# Mutating a helical minibinder against a BlaI family repressor

The target is a BlaI family transcriptional regulator, or penicillinase repressor, from Eubacteriales. The binding site runs mainly along its C-terminal helices, which present both nonpolar and acidic side chains, and extends to its N-terminal region.

Target sequence: MRLSDSEWKIADCLWKNESMTITELTHELSPDTGWSKNTIITLLKRMIDKGAVTYVQEDRAKRFCPVIDRTEAELEETTSFLDKVYKGNIGLMISNLIGSEQLTEEQLEELRKIIKEG

Starting binder, a 94-residue minibinder: GAARIAELADVLSEIFRRKHRDYFLAADDDDDYAARDAGDDGDDDFDYVAYDYNDDDDADAEARAERFFRGFRRLLAGFSDSELIELIERRLRQ

Folding the sequences together gives this model.
């Protein structure tokens, strides 16, 4: 399951704060995004439908919590690319990166230096 | 070990970014309607977000790259030092 760019912004807030209300999310995100509460509500509903977010009722307000953790979400970004482009083979990806004729002299020297320091 | 893998990951990330630059430039949004439509201030009809020439695309691309490369570093940490170094050495000799 992958998050959209907008959903990532909400997830980052939830991972940082463990749980948040809609009002708290709006205050956190509005300065940088300009999003209204209605935007936050719509995105949260989509994230709940995906299984990325859940909530508990606490007194008057729902508190939204992340279901997936940040590490799993970040891994999914990388493994999705690896699956599509390199058939899930990370060794193939690394070999192709290093075998590129477009490596700069600086990159080659940097790789040699790191390997030699062992 | 872990320090060398981190250094290799930084260099490989830079190489990856050059080779696959276009991957991070493309907006990756299956559910874009809600984010673009949620500013219903004044509540007119279905507000037509016709064209969005957005100077913030670079910020979103950088965020996509950042989370991608955190996952990338985690995948590389699954290698032993000797496996990763041996792969790199073999390739550099060619």
């Amino acid at each position: 399951m992958r998050l959209s760019d907008s959903e990532w912004k909400i997830a980052d807030c939830l991972w940082k704060n463990e749980s948040m209300t809609i009002t708290e999310l709006t205050h956190e995100l509005s300065p940088d995004t300009g999003w209204s509460k209605n935007t936050i509500i719509t995105l949260l509903k989509r994230m709940i439908d995906k299984g990325a977010v859940t909530y508990v009722q606490e007194d008057r307000a729902k508190r939204f919590c992340p279901v997936i953790d940040r590490t799993e979400a970040e891994l999914e970004e990388t493994t999705s690319f690896l699956d599509k482009v390199y058939k899930g083979n990370i060794g193939l990806m690394i070999s192709n990166l290093i075998g590129s004729e477009q490596l700069t002299e600086e990159q080659l020297e940097e790789l040699r230096k790191i390997i030699k320091e062992g | 070990g872990a320090a060398r893998i981190a250094e290799l990951a930084d260099v490989l990330s830079e190489i990856f970014r050059r080779k696959h630059r276009d991957y991070f430039l493309a907006a990756d949004d299956d559910d874009d309607y809600a984010a673009r439509d949620a500013g219903d201030d004044g509540d007119d009809d279905f507000d037509y977000v016709a064209y969005d020439y957005n100077d913030d695309d670079d910020a979103d691309a950088e965020a996509r790259a950042e989370r991608f490369f955190r996952g990338f570093r985690r995948l590389l940490a699954g290698f032993s030092d000797s496996e990763l170094i041996e792969l790199i050495e073999r390739r550099l000799r060619q």

All structures and binding outcomes here are computed, with no experimental measurement behind them. Each variant is made from, and compared with, the best design so far, called the incumbent.

## 1. V11T/R18Q/D29L

Computationally, the binder carrying V11T/R18Q/D29L binds comparably to the incumbent, which is still the starting design. In binder helix 1, Thr11 is close to valine in shape and keeps its packing against target Glu110 and Leu111. Gln18 hydrogen-bonds to target Gln107, which the arginine only grazed. Position 29, in helix 2, has no lasting contact as either residue. The mutations are not kept.

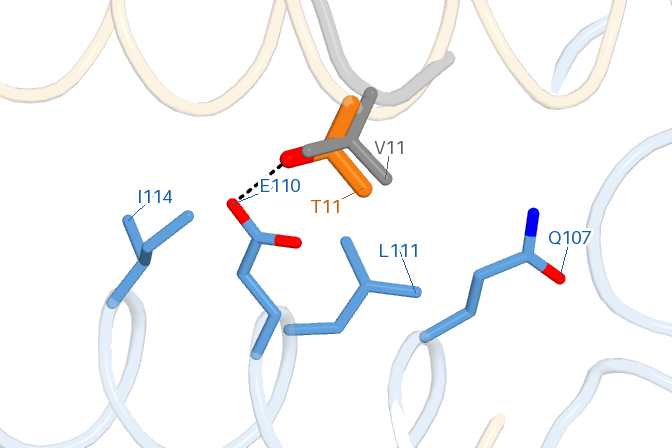
V11T beside target Gln107, Glu110, Leu111 and Ile114, with the old side chain in gray, the new one in orange and target residues in blue. Dashes in these pictures mark polar contacts in a single prediction; a bond that most other predictions lack is treated as absent in the text.

## 2. R4Q

Variant R4Q shows no real change in predicted affinity. Arg4, near the start of binder helix 1, lies against target Ile114 and Gly118. Glutamine still packs on Ile114 and hydrogen-bonds to the target backbone at Ile114 and Ile115. A positive charge seems dispensable here, but the new bonds bring no clear gain, and Arg4 stays.

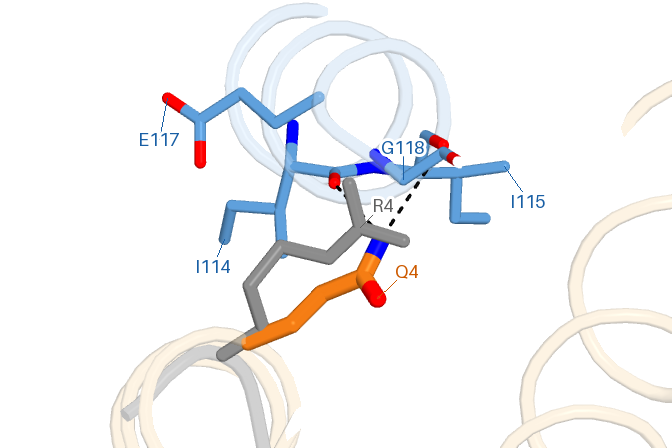
R4Q with target Ile114, Ile115, Glu117 and Gly118.

## 3. R70T

With R70T, the binder is expected to bind about as tightly. Arg70, in binder helix 3, packs against target Glu74 and forms a salt bridge with it. Threonine keeps only the packing. The ion pair apparently adds little, as is common where water competes for the charges. The incumbent stands.

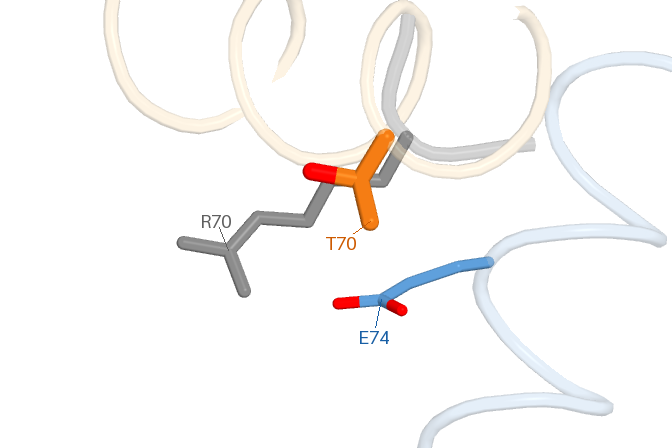
R70T with target Glu74.

## 4. A38V/R74F/L87F

For A38V/R74F/L87F, predicted binding remains essentially unchanged from the incumbent. Binder position 38 stays clear of the target. Phe74, in helix 3, rests on target Thr71 as the arginine did, and Phe87, in helix 4, takes over the leucine's contacts with target Gly91 and Ile94. Elsewhere, binder Arg91 loses its hydrogen bond to the backbone of target Ser95. The rings fit without finding new partners, and none of the mutations is retained.

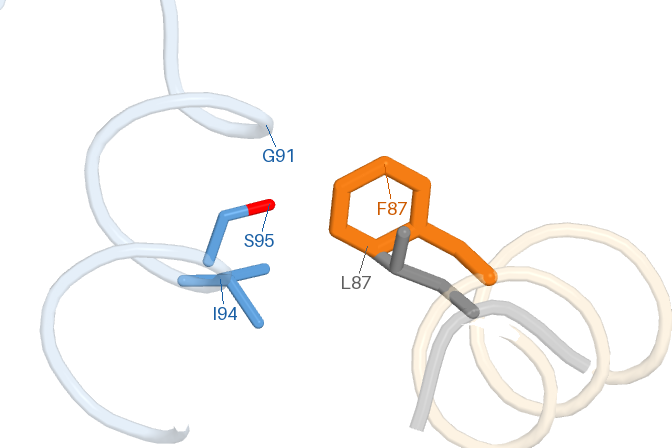
L87F with target Gly91, Ile94 and Ser95.

## 5. A27L

In this binder, A27L does not appreciably alter predicted binding. Ala27 sits in the loop after binder helix 1 and only brushes target Asp5. Leucine makes no persistent contact, so its extra nonpolar surface has nothing on the target to cover. Ala27 stays.

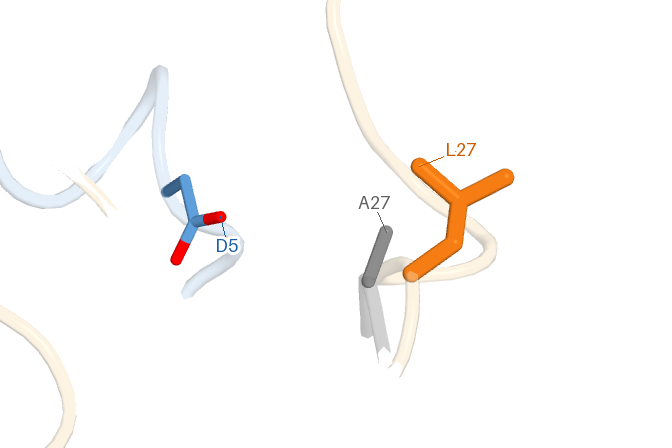
A27L with target Asp5.

## 6. D31A/R74L/L92R

The D31A/R74L/L92R mutant is predicted to bind less avidly than the incumbent. Binder position 31 has no stable contact in either model, and Leu74 adds target Leu75 to the existing contact with Thr71. At the end of binder helix 4, Leu92 packed on target Ile98, whereas Arg92 forms a salt bridge with target Glu105 instead.

The binder shifts on the target, and its Leu8, Val11 and Glu89 lose their packing on target Ile114, Glu110 and Ile115, respectively. Trading nonpolar packing for an ion pair may be the cause, though no mutation is isolated. The variant is dropped.

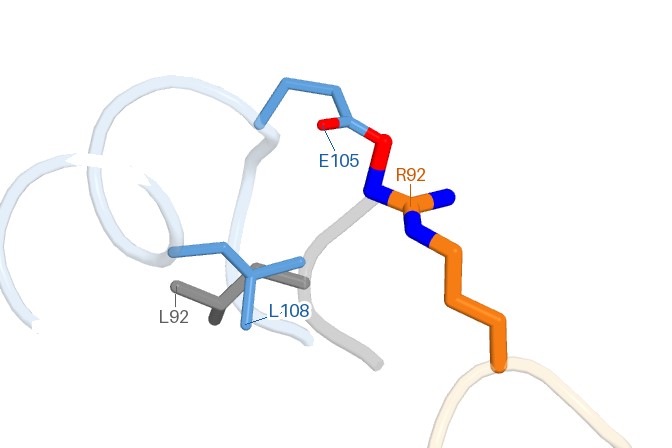
L92R with target Glu105 and Leu108, the old binder superposed on the new pose.

## 7. L87I

Computationally, the binder carrying L87I binds more favorably than the incumbent. Ile87 packs on target Gly91 and Ile94, just as leucine did, while binder Phe16 and His20 lose packing on target Met93 and Tyr86. These contacts do not explain the gain. A glycine leaves a shallow hollow on a helix, and isoleucine, branched close to the backbone, may fit it better than leucine or phenylalanine. This variant becomes the incumbent.

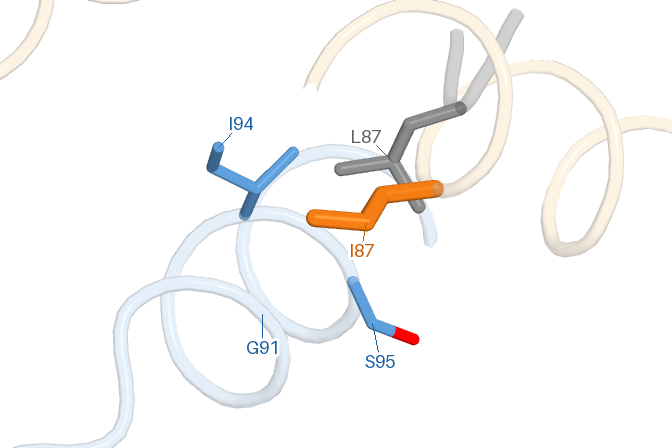
L87I with target Gly91, Ile94 and Ser95.

## 8. A38L/I85T/L92A

Variant A38L/I85T/L92A shows a large loss in predicted affinity. Binder position 38 again makes no contact. In helix 4, Thr85 still meets target Ile115, but is smaller and more polar than isoleucine. Leu92 lightly touched target Ile98, Leu108, Arg112 and Ile115, and alanine no longer reaches them.

Stripping nonpolar bulk from this helix plausibly weakens its seat on the target, although the modest contact changes cannot assign the loss to one mutation. The L87I design remains the incumbent.

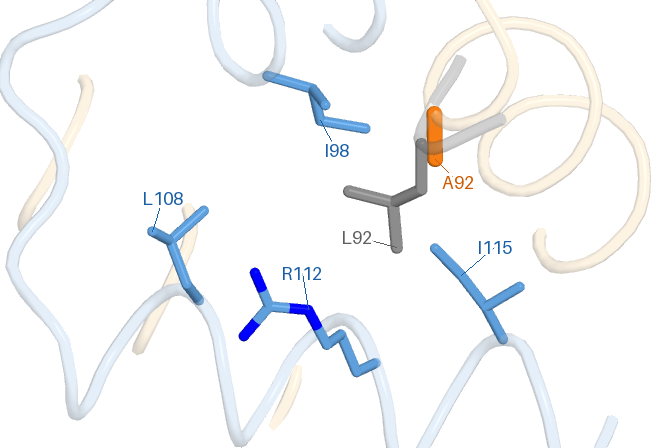
L92A with target Ile98, Leu108, Arg112 and Ile115.

## 9. R18N/R64Q/R91A

With R18N/R64Q/R91A, the binder is expected to bind less tightly. Asn18, like the arginine, only skims the target. In binder helix 3, Gln64 reduces a salt bridge with target Asp5 to a hydrogen bond. In helix 4, Ala91 still packs on target Ser95 and Ile98, but loses the arginine's contact with Gly99 and its hydrogen bond to the Ser95 backbone.

The pose moves, and the salt bridge between binder Asp60 and target Lys9 also disappears. Arg64 and Arg91 may both help hold the binder in place, but their effects are not separated. The mutations are discarded.

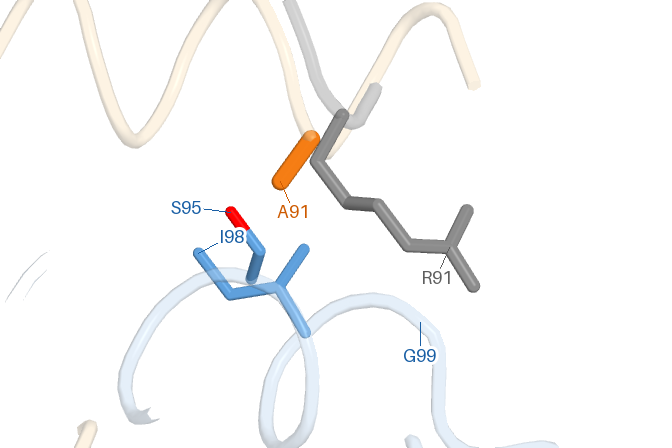
R91A with target Ser95, Ile98 and Gly99.

## 10. I15V

For I15V, predicted binding holds at about the incumbent's level. Ile15, in binder helix 1, packs on target Leu97 and Leu103. Valine keeps both and also touches target Gln102. Binder Leu12 gains contact with target Leu97 as binder Lys19 loses it. This patch seems to accept a slightly smaller nonpolar side chain, and Ile15 stays.

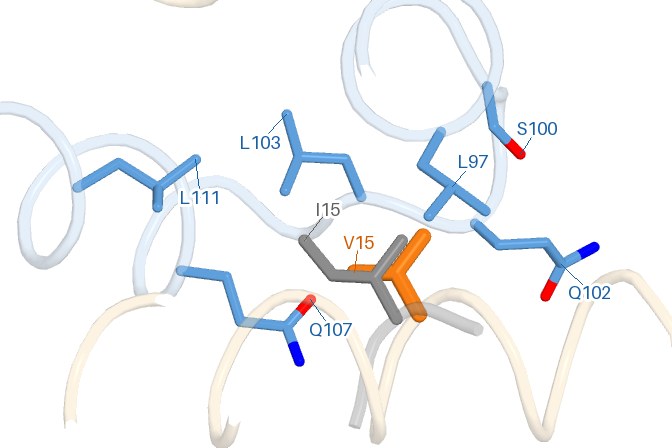
I15V with target Leu97, Ser100, Gln102, Leu103, Gln107 and Leu111.

## 11. R4T/D31H/R67W

In this binder, R4T/D31H/R67W sharply reduces predicted binding. Thr4 scarcely reaches target Ile114 and Gly118, where the arginine packed. In the incumbent's model, binder Asp31 now lies against target Ser4, Asp5 and Ser6 and hydrogen-bonds to Ser6; histidine loses all of this. In binder helix 3, Trp67 packs on target Asp5 and Trp8 but cannot replace the arginine's salt bridge to Asp5.

Each mutation removes something, so the loss may be cumulative. Two of them act at the target's N-terminus, suggesting that this region prefers polar partners to aromatic bulk. The incumbent is retained.

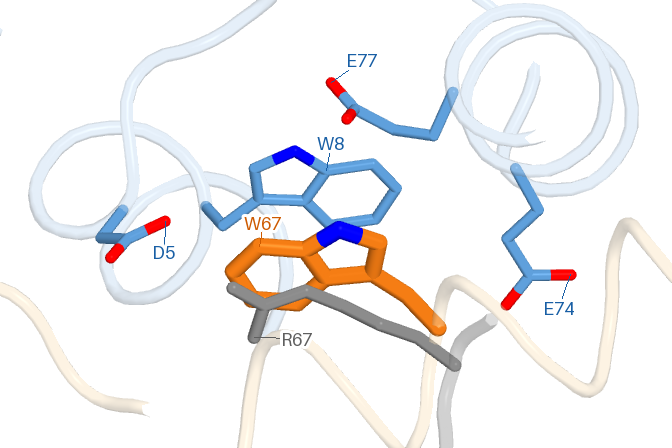
R67W with target Asp5, Trp8, Glu74 and Glu77.

## 12. A3E

The A3E mutant is predicted to bind about as avidly as the incumbent. Position 3, at the start of binder helix 1, has no lasting target contact as alanine or glutamate, so the added charge has no partner there. The mutation is not adopted.

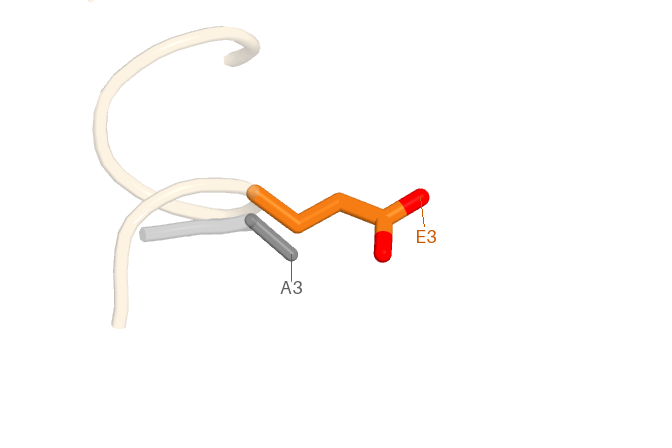
A3E, with no target residue near enough to be drawn.

## 13. D30E

Computationally, the binder carrying D30E binds on a par with the incumbent. Asp30, in binder helix 2, forms a salt bridge with target Lys50 and a backbone hydrogen bond with target Arg46. The longer glutamate keeps the salt bridge, loses the hydrogen bond and approaches the like-charged target Glu7. Either acid appears to serve, and the incumbent is unchanged.

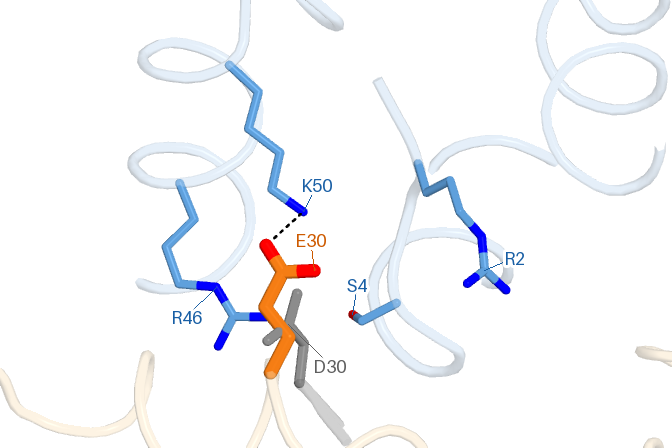
D30E with target Arg2, Ser4, Arg46 and Lys50.

## 14. H20Y/D30E/Y53F

Variant H20Y/D30E/Y53F shows a gain in predicted affinity. In binder helix 1, Tyr20 preserves the histidine's packing on target Phe81 and hydrogen bond to target Tyr86, and its larger ring also reaches target Leu97. Glu30 this time forms salt bridges with both target Arg46 and Lys50, and binder Asp31 pairs with Arg46 too. Phe53, in helix 3, gives up a faint contact with target Thr33.

Since D30E alone made no clear difference, fuller packing by Tyr20 is a plausible source of the gain, but the mutations may act together. All three are carried into the new incumbent.

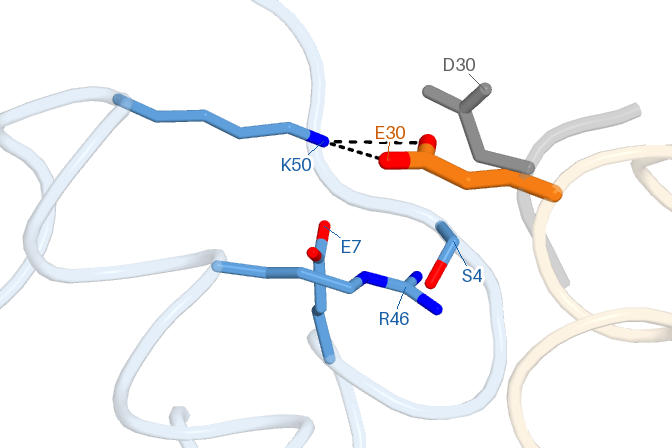
D30E with target Ser4, Glu7, Arg46 and Lys50.

## 15. E14D

With E14D, the binder is expected to bind about as tightly. Glu14, in binder helix 1, lies near the like-charged target Glu110. The shorter aspartate withdraws from it and just grazes target Gln107. Any repulsion relieved is apparently minor, and Glu14 stays.

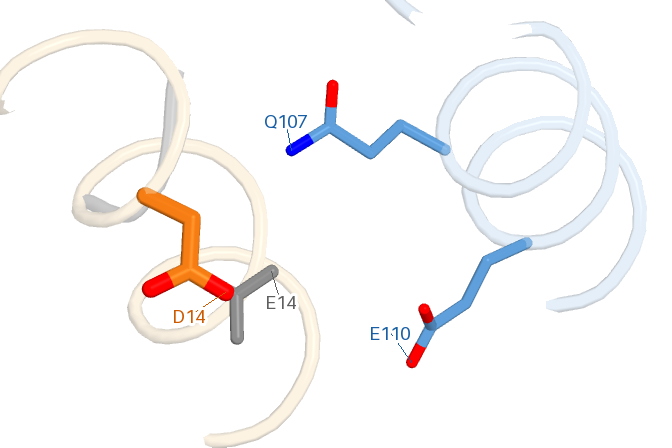
E14D with target Gln107 and Glu110.

## 16. I15E

For I15E, predicted binding deteriorates relative to the incumbent. Binder Ile15 packed on target Leu97, Leu103 and Gln107. Glutamate keeps Leu97 and hydrogen-bonds to target Ser100, but loses the other two, and binder Tyr20 also loses contact with Leu97. Given that valine was tolerated, the likely problem is a carboxylate in a nonpolar patch, where a hydrogen bond poorly repays the cost of shedding water. Ile15 is kept.

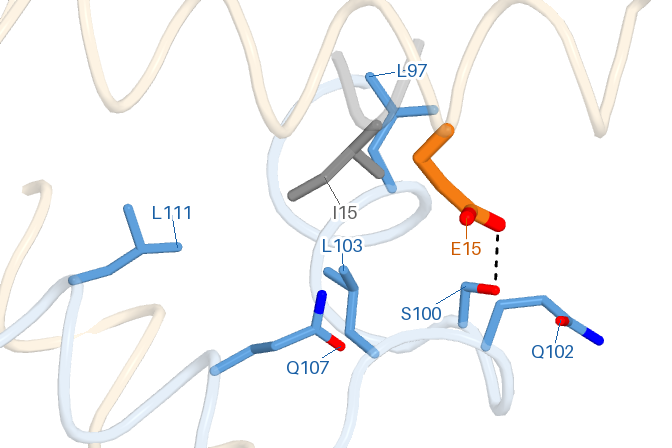
I15E with target Leu97, Ser100, Gln102, Leu103, Gln107 and Leu111.

## 17. D37T

In this binder, D37T leaves predicted binding about the same. Asp37, in binder helix 2, makes only glancing contact with target Asn38 and Thr42, and threonine makes none that lasts. There is little to lose at this position, and the incumbent stands.

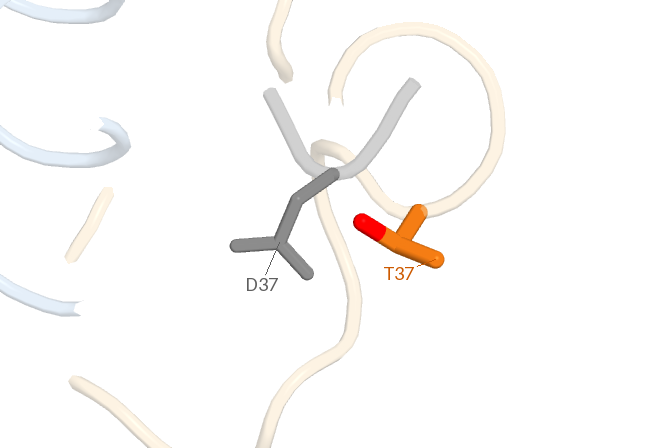
D37T, the old binder superposed on the new pose, with no target residue near enough to be drawn.

## The final design

The best design overall is variant 14, which carries H20Y/D30E/Y53F/L87I relative to the start. It is predicted to bind better than the starting binder, and its interface is modelled with confidence.

Final sequence: GAARIAELADVLSEIFRRKYRDYFLAADDEDDYAARDAGDDGDDDFDYVAYDFNDDDDADAEARAERFFRGFRRLLAGFSDSELIEIIERRLRQ

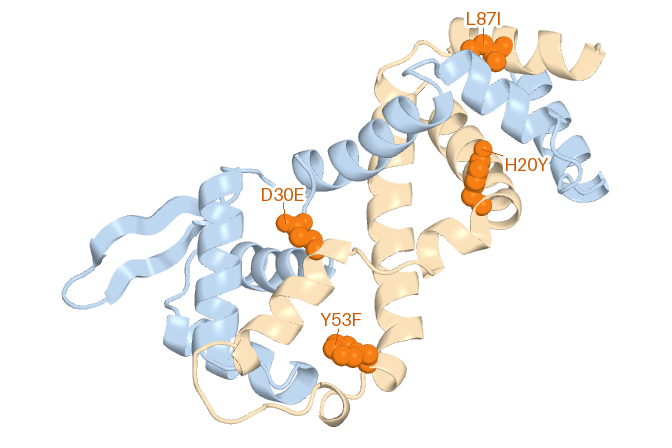
The final complex, with the target in pale blue, the binder in pale orange and side chains that differ from the start as orange spheres.

## What this target wants from a binder

The predictions favor nonpolar coverage of the target's C-terminal helices. On binder helix 1, Leu8 and Val11 cover target Ile114 and Leu111, while position 15 suits isoleucine or valine against target Leu97 and Leu103. Binder Phe16, Tyr20 and Tyr23 gather around target Phe81, with Tyr20 also hydrogen-bonding to target Tyr86. Binder Phe68 and Phe72 extend the aromatic surface over target Thr78, though they were never varied.

On binder helix 4, isoleucine at 87 against target Gly91 and Ile94 is the only predicted gain traced to a single mutation. The models also favor keeping binder Ile85 and Leu92 near target Ile115 and Ile98, and binder Arg91 against the backbone of target Ser95. Toward the target's N-terminus they favor polar partners: binder Arg64 and Arg67 for target Asp5, and acids at binder 30 and 31 for target Arg46, Lys50 and Ser6. Support for keeping these residues comes mostly from combined mutations and is less certain.

The predictions argue against a carboxylate at binder position 15 and, more tentatively, against shrinking or charging the nonpolar side chains of helix 4 or replacing the polar contacts around target Asp5 with rings. Peripheral changes, such as those at binder positions 3, 14, 27 and 37, are expected to make little difference.